The target was an anti-sigma factor antagonist from Catellatospora, or possibly one domain of that protein. Its binding site spanned two helices and the neighboring loops, with exposed hydrophobic side chains lying among polar and charged ones.

Target sequence: MSDSLAQVIVAEDRGRPVLRINGEVDMSNVDEVDEQLRSAAADTPSVLLDLTELGFLDSQGLRMIQRLADDNREKGKAMVVIAPESSVVGSLLALTGMDKTVDVRQALPD

The starting design was a helical minibinder of 81 residues: SREERERRNRDPALAERVRQEAQRVLRAAEAKLRASGLPEGIVRGGMEYLRKEKKIIESAPRVLKLAYALDAFRMILKRLQ

Folding the sequences together gives this model.
């Protein structure tokens, strides 16, 4: 039930792995999403996390993203979050100031 | 300690106090966001976030979930100064 609210997809952009989350993330599925993201990123040289199609992210999802960013920073591993400002998630990241501590961009970088 | 944190997390009286504070800060954040003058897309996205989180905290039984929500609301309110 809760796992059907979000889908973590490993996609590719110009030979680079991209982790996409579709659906909604809240307390009912945040731990599973976190585990799937960390598993999918384990062998990648960097983390490209695409939230463009993510419709909702609650306070625990925010904490999940910040924690993932902090952990990758401690390892010296780059992480970029894609979340357009016009989206629900992108406006939330801007409103909480998370875009000042996490590398958030409007589109996949070249 | 972990046992103390788990006991506090399940404490219904503490949860109710944190819920009431979270609801109060949420209302302030809503009012400030509406009056903010920020781009319409940002206001709409923020209001949708606040609307959904409001429903979640109405029945959330655990202190930790409520505290995380309260923290997010405080960050939004502070940003909207």

All structures and outcomes here were computed, so each statement about binding is a prediction drawn from a modeled interface.

With Leu33→Glu and Ile76→Val applied, predicted binding fell far below that of the starting design. Leu33 in the binder's second helix and Ile76 in its fourth had both rested on the target's Leu95, with Ile76 also reaching Thr96. The mutant could not be placed reliably on the target. A charge beside a leucine and a shorter hydrophobic side chain could each have spoiled this packing.

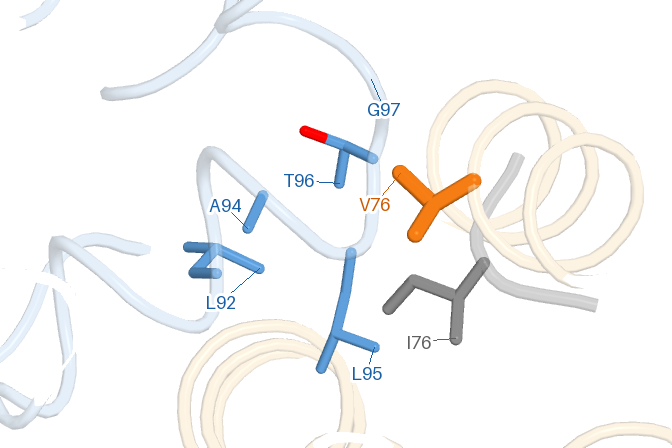
Ile76→Val near the target's Leu95 and Thr96, overlaid on the earlier pose, with the old side chain gray, the new one orange and target residues blue. The close-ups each come from a single predicted structure, whose polar contacts are dashed; the text follows the consensus of the predictions, so the two can differ.

The Ile42→His, Ile76→Gly mutant was modeled as strongly detrimental. Ile42, in the binder's third helix, had lain against the target's Ser91 and Leu95, and again no dependable pose emerged. Histidine is more polar than isoleucine and glycine has no side chain, so the pair probably stripped hydrophobic cover from Leu95.

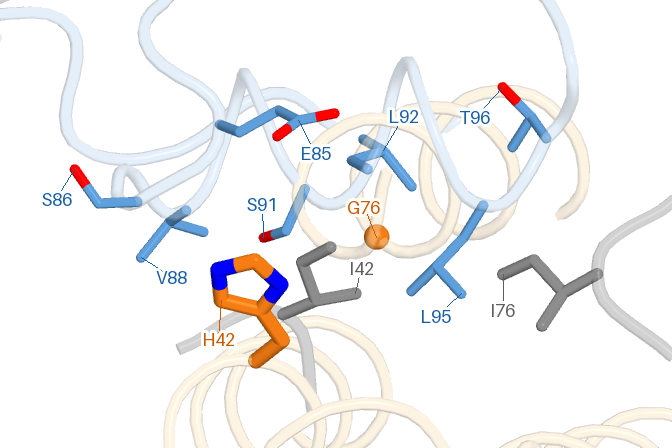
Ile42→His and Ile76→Gly overlaid on the earlier pose, near the target's Ser91, Leu95 and Thr96.

Lys65→Leu with Tyr68→Gln, both in the fourth helix, amounted to a predicted setback. Lys65 had touched the target's Met27 and Gln60, formed a salt bridge with Asp58 and hydrogen-bonded to Ser59; leucine kept only Met27. Tyr68 had packed against the target's Gln60 and Arg63 and hydrogen-bonded to the latter, whereas glutamine offered just a hydrogen bond to Gln60. Either loss could have mattered.

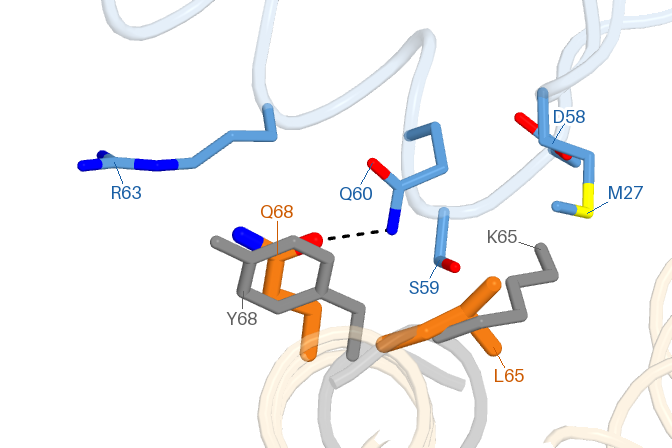
Lys65→Leu and Tyr68→Gln with the target's Met27, Asp58, Ser59, Gln60 and Arg63.

Introducing Lys52→Glu into the best design so far, still the original, loosened its predicted grip. This third-helix lysine had lain on the target's Phe56 and paired with Glu24. The mutant's pose was uncertain, but reversing the charge presumably replaced attraction to Glu24 with repulsion.

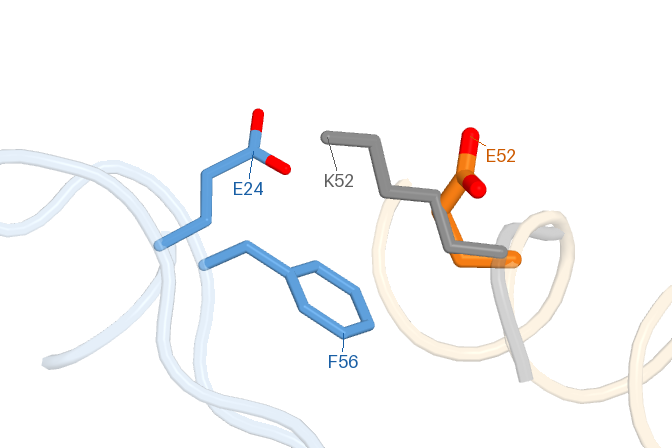
Lys52→Glu with the target's Glu24 and Phe56.

With Lys52→Leu, predicted binding was greatly enhanced, and this mutant became the best design so far. Leucine gave up the salt bridge but stayed on the target's Phe56, suggesting that a nonpolar partner for the ring was worth more than the ion pair. Elsewhere, the binder's Tyr49 gained the target's Val88, the Ile42 backbone hydrogen-bonded to Ser91, and Lys65 switched its salt bridge from Asp58 to Asp26.

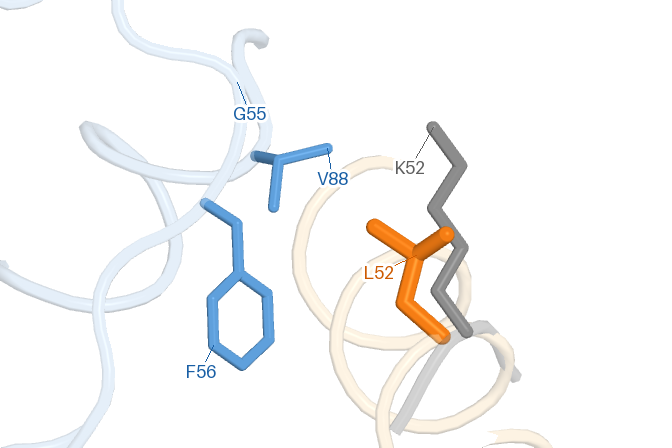
Lys52→Leu near the target's Phe56 and Val88, with the old binder laid onto the new pose.

The Glu48→Asp, Leu52→Tyr mutant was judged highly detrimental to predicted binding. Glu48, in the third helix, had leaned on the target's Val88, while the shorter aspartate found no lasting partner. Tyrosine retained Phe56, touched Asp58 and hydrogen-bonded to Asp26, but the pose shifted. The binder's Gly41 and Ile42 lost their backbone hydrogen bonds to the target's Ser91, and its Glu53 approached the like-charged Asp58. The new contacts apparently did not repay these costs.

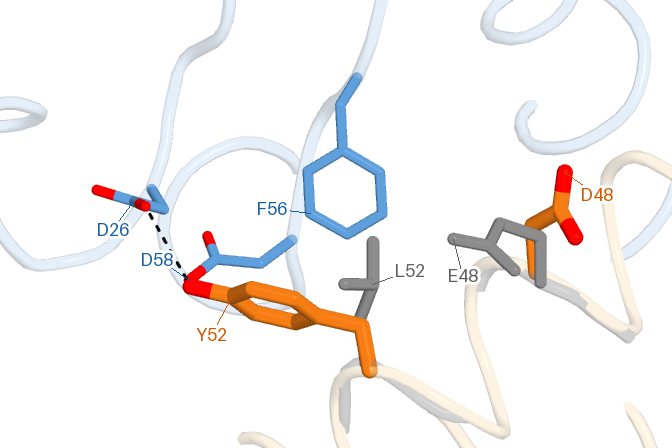
Glu48→Asp and Leu52→Tyr near the target's Asp26, Phe56 and Asp58, with the old binder laid onto the new pose.

Lys65→Arg came out as a setback in the prediction. Arginine preserved both the positive charge and the contact with the target's Met27, yet lost the salt bridge to Asp26. Its broad, flat tip may have fitted less readily than lysine's small amino group.

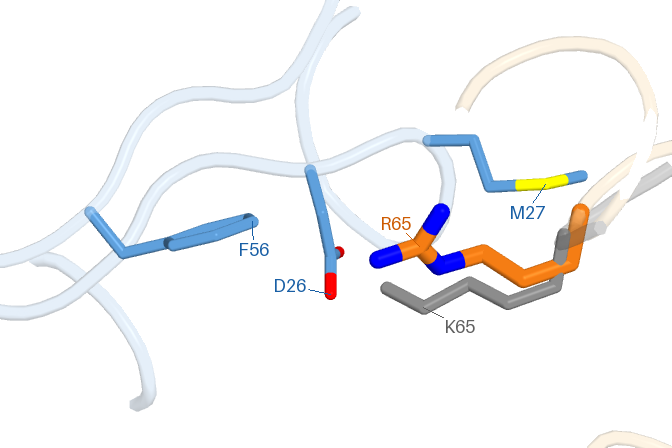
Lys65→Arg with the target's Asp26, Met27 and Phe56.

Adding Leu33→Phe and Leu52→Met to the best design so far greatly weakened its modeled hold. The new side chains still met the target's Leu95 and Phe56, respectively, and the binder's Arg79 even moved away from the like-charged target Lys100. The contacts did not explain the decline.

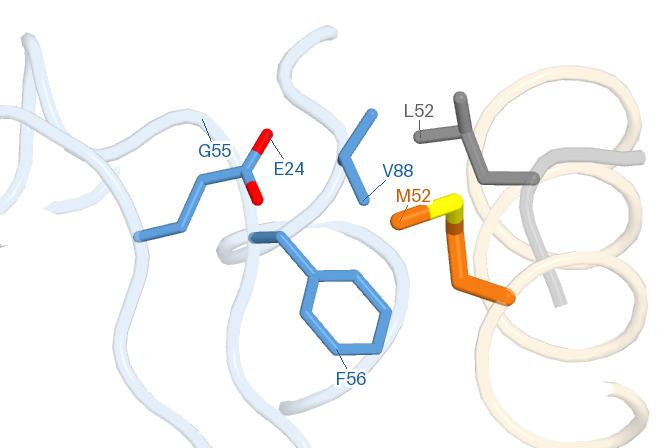
Leu52→Met with the target's Glu24, Phe56 and Val88.

With Tyr49→Arg applied, expected binding was sharply reduced. From the third helix, the tyrosine had spanned the target's Phe56, Val88 and Leu92. The mutant had no trustworthy pose, plausibly because a flexible, charged side chain could not replace a ring in this hydrophobic cluster.

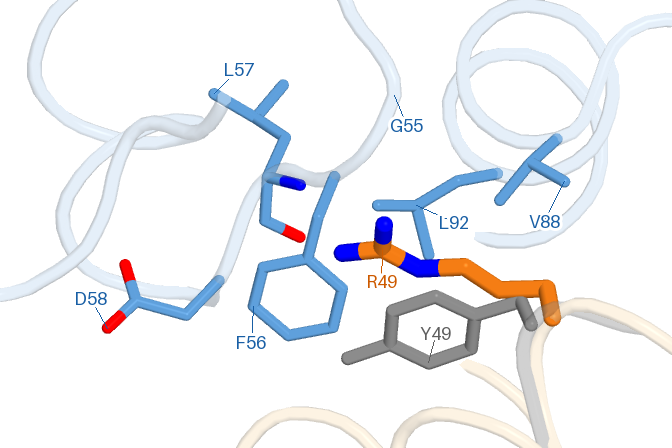
Tyr49→Arg overlaid on the earlier pose, among the target's Phe56, Val88 and Leu92.

The Ala35→Lys, Ala72→Val mutant was predicted to be beneficial and became the best design so far. Position 35, in the second helix, had no persistent target contact before or after. In the fourth helix, Ala72 had only grazed the target's Ser59, whereas valine packed against it. The binder's Tyr49 gained a hydrogen bond to the target's Leu57 backbone, although Tyr68 lost a backbone hydrogen bond to Ser59, and Asp71 lost its packing on Ser59 and its salt bridge to Arg63. Valine's fuller fit was a plausible cause, but neither change was tested alone.

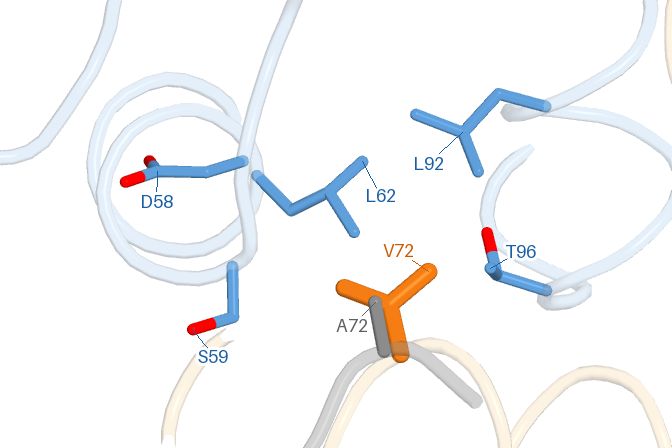
Ala72→Val with the target's Ser59, Leu62, Leu92 and Thr96.

Leu52→Phe with Asp71→Asn was a large predicted setback. Phenylalanine still met the target's Phe56, while position 71, in the fourth helix, lost its faint contact with Ser59. The binder's Ile56 left the target's Phe56, and Tyr49 lost its bond to the Leu57 backbone. The larger ring may have displaced its neighbors, though removing the charge at 71 could also have contributed.

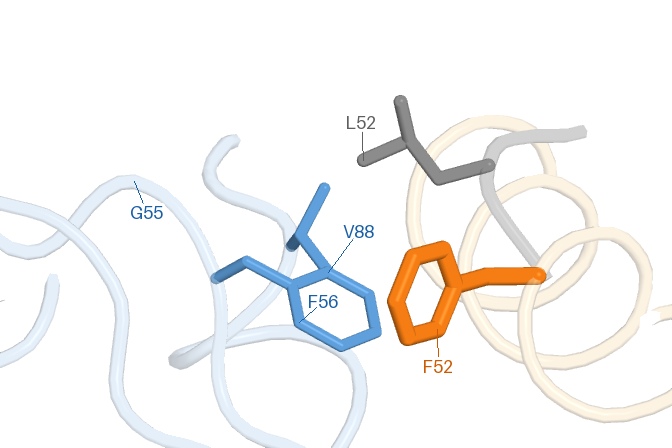
Leu52→Phe with the target's Gly55, Phe56 and Val88.

Retrying Lys65→Arg on the updated best design so far again loosened the predicted grip. Once more, the target's Met27 was retained and the Asp26 salt bridge lost. The binder's hydrogen bonds to the target's Ser91 and Leu57 also disappeared, reinforcing the inference that charge alone was insufficient here.

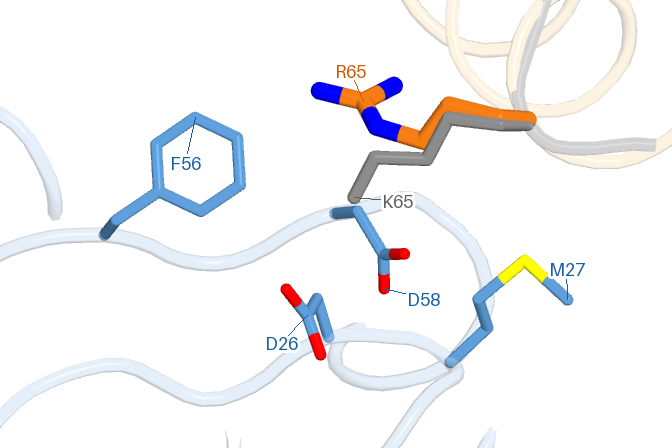
Lys65→Arg with the target's Asp26, Met27 and Asp58.

With Gly45→Ala, binding was presumably maintained, and the change was not kept. This third-helix glycine had skimmed the target's Ser86, Ser87, Val88 and Ser91; alanine packed on the first two. The binder's Gly46 replaced Gly41 in a backbone hydrogen bond to Ser91. There seemed to be room for a methyl group, but little reward.

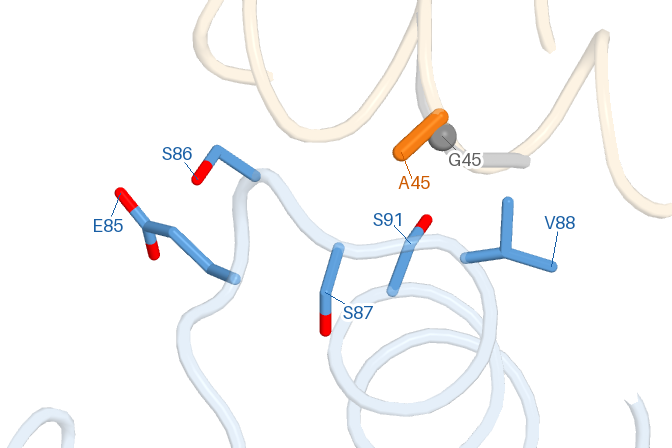
Gly45→Ala with the target's Ser86, Ser87, Val88 and Ser91.

The Gly46→Met mutant was computed to be severely detrimental. The glycine had lain just within reach of the target's Ser91 and Leu95. Methionine packed against both and Leu92, and its backbone hydrogen-bonded to Ser91. However, the binder's Leu33 lost Leu95, and Gly41 and Ile42 lost their bonds to Ser91. The added bulk probably obstructed the third helix's close approach.

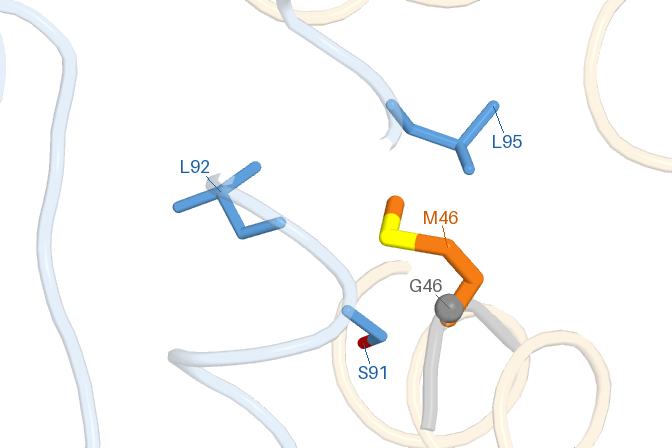
Gly46→Met with the target's Ser91, Leu92 and Leu95.

Ile42→Leu was a neutral change in the prediction and was not carried forward. Leucine kept isoleucine's packing on the target's Glu85 and Leu95 and added Ser91 and Ala94. Backbone hydrogen bonding to Ser91 passed from the binder's positions 41 and 42 to 45 and 46. Either aliphatic shape apparently served.

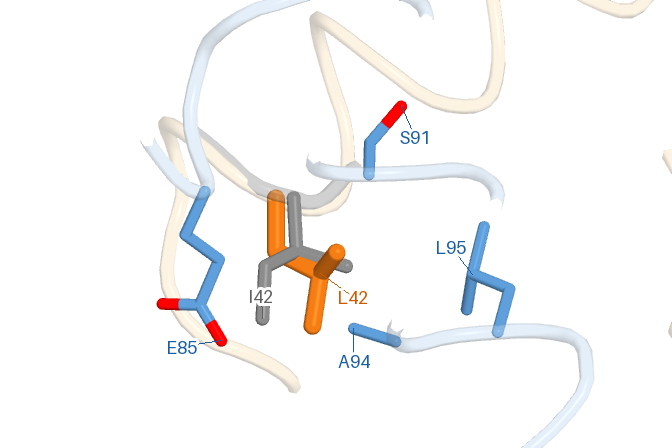
Ile42→Leu with the target's Glu85, Ser91, Ala94 and Leu95.

Placing Tyr49→Trp in the best design so far weakened its expected hold. Tryptophan preserved the packing on the target's Phe56, Val88 and Leu92 and the bond to the Leu57 backbone. Yet the binder's Leu64 lost the target's Met27, and Lys65 swung from Asp26 to Asp58, suggesting that the larger ring disturbed the fourth helix's seating.

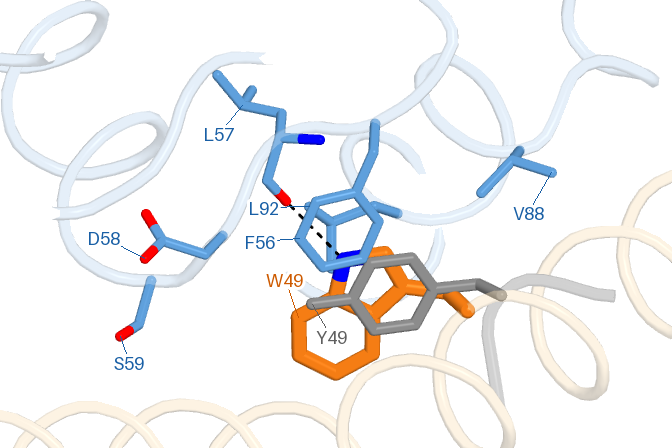
Tyr49→Trp with the target's Phe56, Leu57, Val88 and Leu92.

The best design overall carried Ala35→Lys, Lys52→Leu and Ala72→Val. It was predicted to bind far better than the start, with a confidently modeled interface.

Final sequence: SREERERRNRDPALAERVRQEAQRVLRAAEAKLRKSGLPEGIVRGGMEYLRLEKKIIESAPRVLKLAYALDVFRMILKRLQ

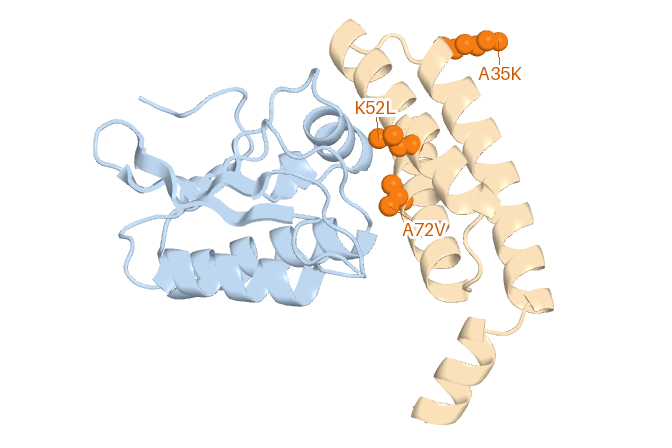
The final complex, with the target pale blue, the binder pale orange and the side chains differing from the start as orange spheres.

The predictions favored closely fitted hydrophobic cover for two patches on this target. Around its Phe56, Val88 and Leu92, the binder did best with tyrosine at 49 and leucine at 52, supported by Glu48, Glu53 and Ile56. Around the target's Leu95 and Thr96, it relied on Leu33, isoleucine or leucine at 42, Met75, Ile76 and Arg79. Small residues, glycine or alanine at 45 and glycine at 46, appeared to let the backbone approach the target's Ser91. Along the fourth helix, the favored arrangement placed Lys65 against the target's Asp26, Leu64 and Tyr68 on Met27, and Val72 on Ser59.

The predictions argued against charge at 49 or 52, tryptophan at 49, a long side chain at 46 and arginine at 65. Larger residues at 52, and smaller or more polar ones facing the target's Leu95, also fared poorly, though only in paired changes. Extra contacts at one position were no guarantee of a predicted gain when contacts elsewhere were lost.